User: The target is Enhancer of rudimentary homolog: MSHTILLVQPNQRPETRTYSDYESLNECLEGICKIFEEHLKRLHPHDPSITYDISQLFEFIDQLTDLSCLVFQKSYGTYTPHNKDWLKEKIYHMLRKQAGK
The starting nanobody, numbered sequentially along its chain, is: QLQLQESGPGLVKPSETLSLTCTVSGGSVSDGRSLWSWIRQPPGKGLEWIGHIFHTGRTNYNPSLKNRVTISVDTSKNQFSLKLSSVTAADTAVYYCARAEIFASEYDSRGQGTLVTVSS

The two are predicted to dock like this:
């Protein structure tokens, strides 16, 4: 488990930037999905359940001005930064595992 | 300007717990961009990172200290603390509290340091 700090900036306005943290990378990846799911709930407040395919999630991520994370490296005592494309790849693999594919 | 000050006993007996407090002024321990850190320098040696705490209470510790480290934050007093258990003479060092931004590789504020001697 590695402490993971997530940076989200939804649009060009700097005051929209937020920093949140998670006990692990996996929890951070699930957190990104939940951010998108909350976005969908706001768009469809009458719908009791949320379904989506991964292309919708990736389109949402692509529209963010910034999405990146810092993953703690115990061997160095520092955080390694990772960009949006890296996060998309990790989410893809996580979601494929969950679907049994 | 952000200022950090260490406090605590300068003499600790072997096998006991070393306990230090860092008082932060000119800023807040609840700042979401800060890693509140403890480092030490044994006599004649380089700086050694002990651990740090994020404002959420999540911590990272130097694995070489073998679960002997506890770092905590007290937001009401604007302080963070170090406890190092089961000390030996190898733990004799100057202890510093320090601040780094989460994106930085360096400390941008550090206390003056306090010598802790482990001796019977």
């Amino acid at each position: 488990m590695s402490h993971t700090i997530l940076l989200v900036q939804p649009n060009q306005r700097p005051e929209t930037r937020t920093y949140s943290d998670y006990e692990s990378l996996n929890e951070c990846l699930e957190g990104i999905c939940k951010i998108f799911e909350e976005h969908l709930k706001r768009l469809h407040p009458h719908d009791p359940s949320i379904t989506y395919d991964i292309s919708q999630l990736f389109e949402f991520i692509d529209q963010l001005t910034d999405l990146s994370c810092l993953v703690f490296q115990k061997s160095y005592g520092t955080y390694t930064p990772h960009n949006k494309d890296w996060l998309k790849e990790k989410i893809y693999h996580m979601l494929r595992k969950q679907a049994g594919k | 300007q952000l200022q950090l000050q260490e406090s605590g006993p300068g003499l600790v007996k072997p096998s006991e717990t070393l306990s230090l407090t860092c008082t932060v002024s000119g800023g807040s321990v609840s700042d979401g961009r800060s890693l509140w850190s403890w480092i030490r320098q044994p006599p004649g040696k380089g700086l050694e990172w002990i651990g740090h705490i994020f404002h959420t209470g999540r911590t990272n510790y130097n694995p070489s200290l073998k679960n002997r480290v506890t770092i905590s934050v007290d937001t009401s007093k604007n302080q963070f603390s170090l406890k190092l258990s089961s000390v030996t003479a190898a733990d004799t060092a100057v202890y510093y509290c320090a601040r780094a931004e989460i994106f930085a590789s360096e400390y941008d504020s550090r206390g003056q340091g306090t010598l802790v001697t482990v001796s019977s």

Expert: All structures and binding effects here are computed estimates that would need experimental confirmation.

User: Nanobody G32 in CDR1 and E101 in CDR3 make no steady target contact. How does G32S with E101D rank against the start?

Expert: Far above it in predicted binding, so this mutant becomes the working design. S32 rests against target Y19, binder F103 loses its contact with that ring, and D101 makes no steady contact. The serine contact may help, but neither substitution is tested alone.

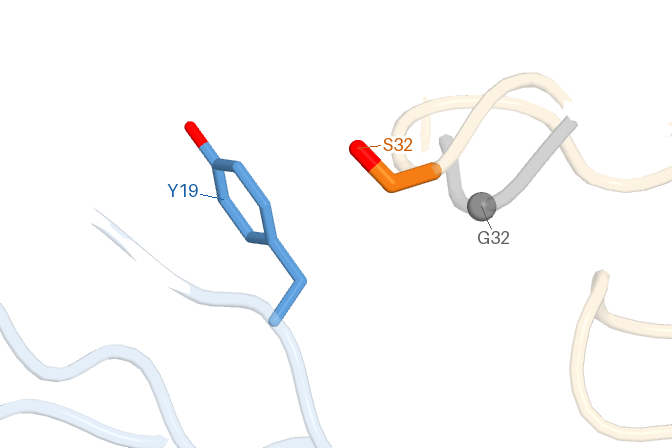
G32S beside target Y19, with the old side chain gray, the new one orange and target residues blue. Throughout, dashed lines are the polar contacts of just the one model drawn; the description keeps to bonds found in a majority of the models.

User: Binder S32 touches target Y19, and L35, also in CDR1, touches target Y79. Does S32D with L35I leave affinity intact?

Expert: No, predicted affinity drops sharply, and no reliable bound structure emerges. A charge beside one aromatic ring, or altered branching beside the other, may fit poorly.

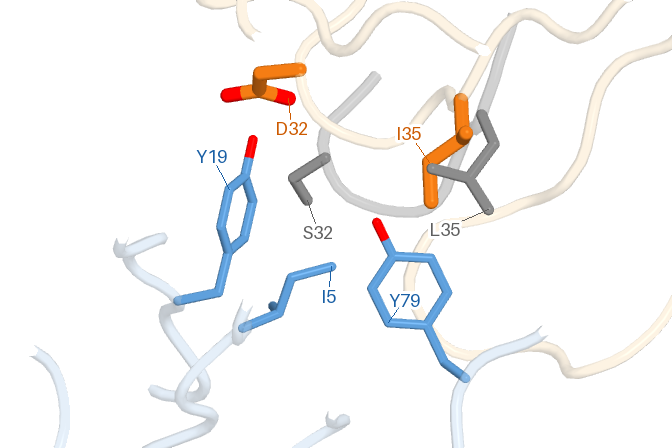
S32D and L35I with target I5, Y19 and Y79.

User: In CDR2, H52 and N60 both touch target F72 and hydrogen-bond to target Y79, and N60 also bonds to target H3. Is H52G with N60V a stronger or weaker binder?

Expert: Much weaker, by prediction, with no dependable placement. Neither replacement has a side chain that can hydrogen-bond, which probably costs the hold on Y79.

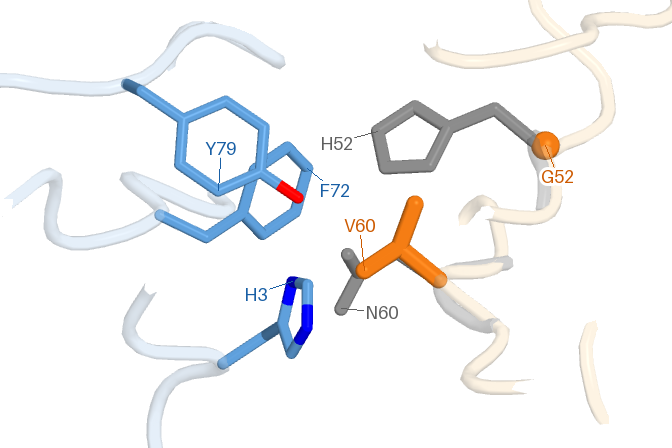
H52G and N60V laid onto the earlier pose, with target H3, F72 and Y79.

User: CDR2's F54 lies against target H3, I5 and D21. How does F54K affect the favorability of binding when paired with N60H, at the contact with target H3, F72 and Y79?

Expert: Computed favorability falls steeply, and the binding mode is uncertain. Lysine may replace a flat ring poorly, while histidine may not reproduce asparagine's hydrogen-bond geometry.

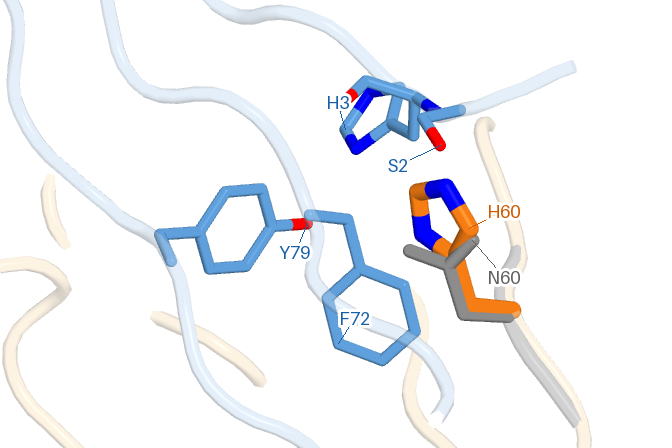
N60H overlaid on the earlier pose, with target S2, H3, F72 and Y79.

User: CDR3's I102 meets target I5, Y19 and L70, sharing I5 with binder F54. Where does F54T with I102Y rank?

Expert: Far below the working design in predicted binding. The new contacts are unresolved, but threonine may leave a gap while tyrosine crowds the neighboring hydrophobic patch.

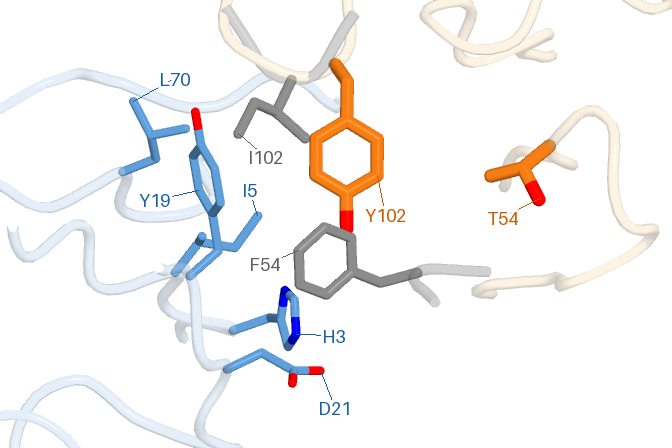
F54T and I102Y with target H3, I5, Y19, D21 and L70.

User: CDR1's R33 leans on target Y19, while binder H52 engages target F72 and Y79. Does affinity survive R33A with H52V?

Expert: No, it is predicted to fall greatly, with no convincing complex. Alanine probably cannot reach Y19, and valine cannot make histidine's hydrogen bond to Y79.

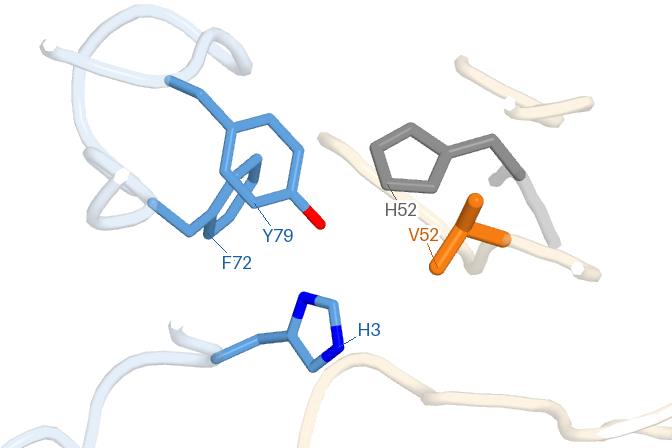
H52V with target H3, F72 and Y79.

User: In CDR2, T56 hydrogen-bonds to target D21. Binder R58 touches target H3 and Y22, forms salt bridges with D21 and E23, and bonds to D21's backbone. Is T56I with R58I stronger or weaker?

Expert: Much weaker in the predictions, which settle on no clear pose. Two nonpolar side chains would likely leave this acidic patch without polar partners.

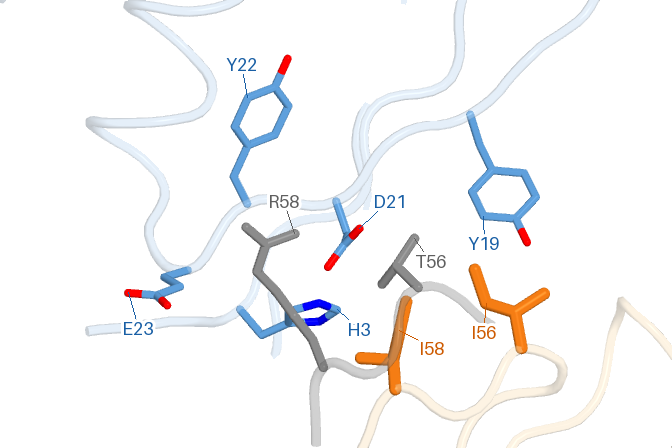
T56I and R58I with target H3, Y19, D21, Y22 and E23.

User: Binder L35 sits against target Y79, and R58 pairs with target D21 and E23. What does L35E with R58S do to binding?

Expert: Modelled binding becomes far less favorable, and its geometry is unclear. Serine cannot form the salt bridges, and glutamate may pay a penalty for shedding water beside Y79.

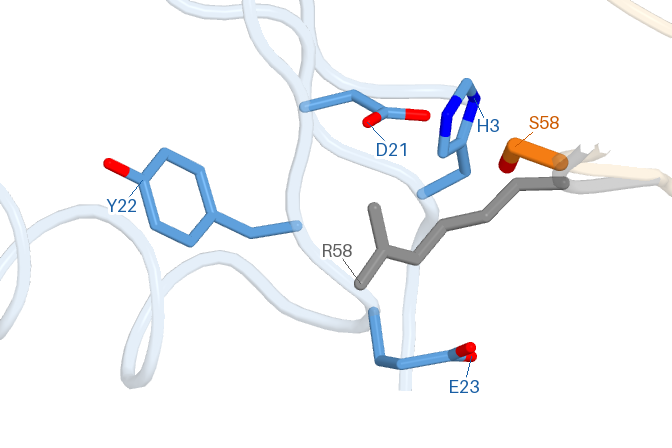
R58S placed on the earlier pose, with target H3, D21, Y22 and E23.

User: Binder F54 and R58 both contact target H3 and D21. How does F54H with R58I rank?

Expert: Far below the working design in computed binding, without a trustworthy structure. Losing arginine's charge is a plausible cause, though the smaller, more polar ring at 54 may contribute.

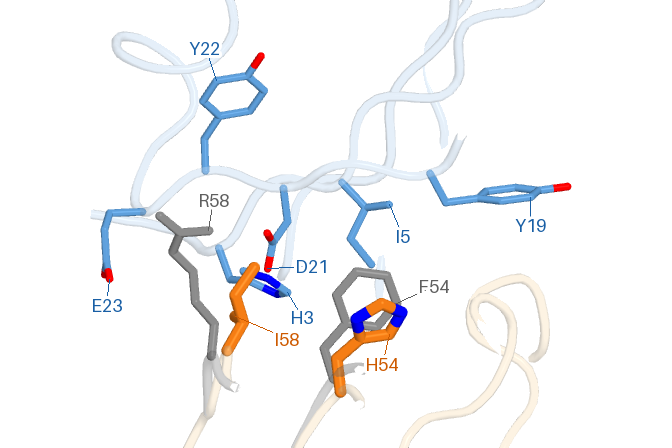
F54H and R58I laid onto the earlier pose, with target H3, I5, Y19, D21, Y22 and E23.

User: Binder R58 bridges the target's acidic pair, and I102 covers target I5, Y19 and L70. Does R58F with I102L preserve affinity?

Expert: No, predicted affinity drops heavily. F58 touches target H3 and E23, but the salt bridges and backbone hydrogen bond are gone. L102 keeps isoleucine's partners, and binder F103 regains target Y19. This points toward the lost polar network, although the substitutions are not separated.

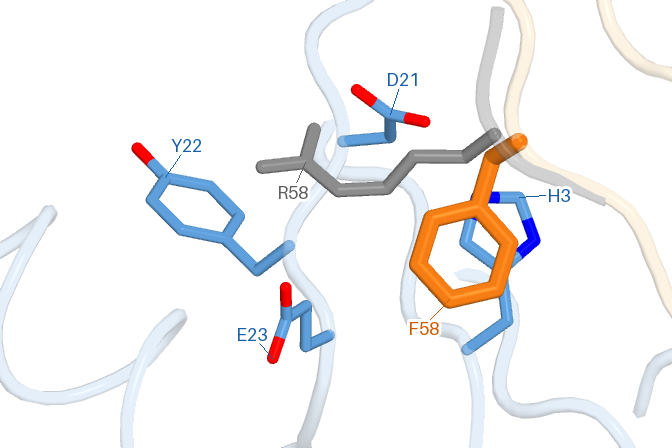
R58F with target H3, D21, Y22 and E23.

User: CDR3's F103 lies against target L7 and L70. Does F103P, with R58I at the contact with target D21 and E23, strengthen or weaken binding?

Expert: It is expected to weaken binding greatly, and no pose is reliable. Besides the missing charge at 58, proline removes an aromatic surface and may distort the loop.

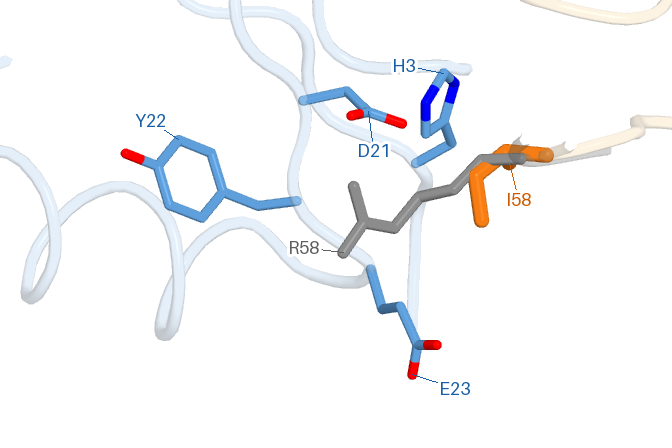
R58I with target H3, D21, Y22 and E23.

User: How does favorability respond to R58G with I102Q, replacing the binder's partner for target D21 and E23 and its cover for I5, Y19 and L70?

Expert: It goes far down in the predictions, leaving the contacts uncertain and the working design unchanged. Glycine offers no salt bridge, and glutamine's amide probably suits the hydrophobic patch poorly.

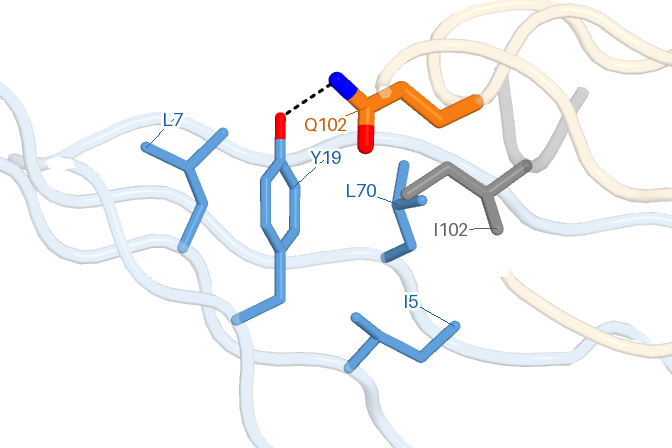
I102Q with target I5, L7, Y19 and L70.

User: Binder F54 touches target H3, I5 and D21, while CDR3's A104 has no steady contact. Where does F54Y with A104S rank?

Expert: Above the working design in predicted binding, so both substitutions carry forward. Y54 keeps the same partners, S104 makes no steady contact, and binder N60 loses its hydrogen bond to target H3. These contacts do not explain the gain.

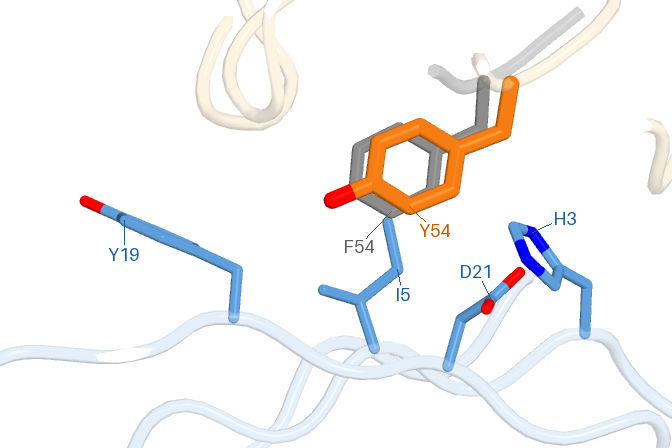
F54Y with target H3, I5, Y19 and D21.

User: Binder Y54 now meets target H3, I5 and D21, and I102 still meets target I5, Y19 and L70. Does Y54F with I102G leave affinity intact?

Expert: No, computed affinity falls sharply. F54 keeps the ring's contacts, but G102 only grazes L70. Binder S32 loses target Y19, while binder W49, N60 and F103 pick up target G77, H3 and Y19, respectively. Since phenylalanine serves at 54 in earlier working designs, losing isoleucine's bulk is probably the larger cost.

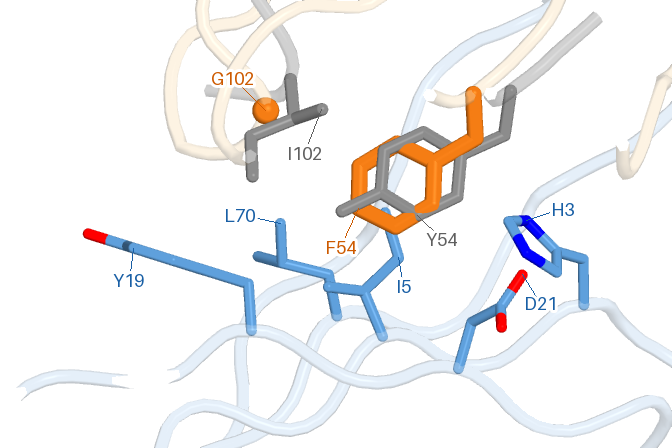
Y54F and I102G with target H3, I5, Y19, D21 and L70.

User: Binder Y54 and R58 share target H3 and D21. Is Y54T with R58L stronger or weaker?

Expert: Much weaker, as modelled, with no clear bound arrangement. Removing both the ring and the positive charge likely undermines CDR2's hold around D21.

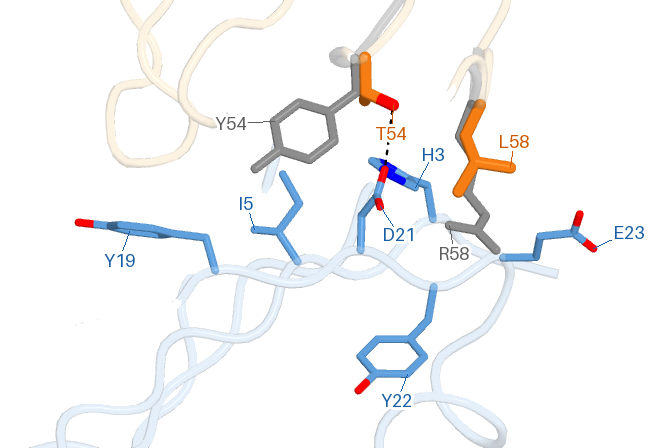
Y54T and R58L with target H3, I5, Y19, D21, Y22 and E23.

User: Binder L35 contacts target Y79, and T56 hydrogen-bonds to target D21. How does L35W with T56N affect favorability?

Expert: Predicted favorability drops steeply, and the complex is poorly defined. Tryptophan may be too bulky, and asparagine, though polar, may misplace the hydrogen bond.

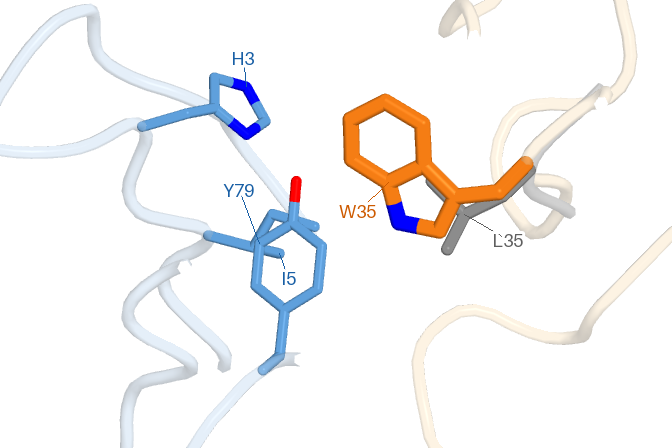
L35W with target H3, I5 and Y79.

User: Which design ranks best overall?

Expert: The one carrying G32S, F54Y, E101D and A104S, with predicted binding far better than the start: QLQLQESGPGLVKPSETLSLTCTVSGGSVSDSRSLWSWIRQPPGKGLEWIGHIYHTGRTNYNPSLKNRVTISVDTSKNQFSLKLSSVTAADTAVYYCARADIFSSEYDSRGQGTLVTVSS

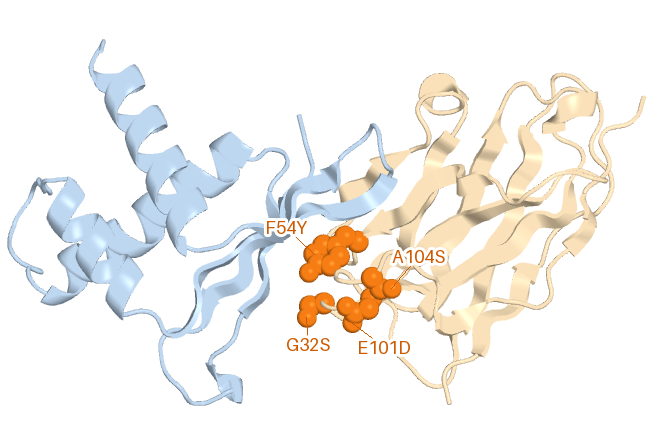
The final complex, with the target pale blue, the binder pale orange and side chains that differ from the start as orange spheres.

User: What does this target want from a binder?

Expert: The predictions favor close packing across its strands, with well-placed polar partners alongside. In CDR2, that means arginine at 58 for target D21 and E23, threonine at 56 for D21, and an aromatic ring at 54, tyrosine in the best design, over target H3 and I5. Binder H52 and N60 supply hydrogen bonds to target Y79 and join framework W49 against target F72.

In CDR3, the predictions favor hydrophobic I102 and F103 over target I5, L7, Y19 and L70. In CDR1, they favor S32 and R33 beside target Y19, and leucine at 35 against target Y79.

They disfavor mutants that remove the charge at 58, strip away hydrogen-bonding groups, put acids at 32 or 35, or markedly resize the packing residues. Because the substitutions all come in pairs, each single-position preference remains an inference.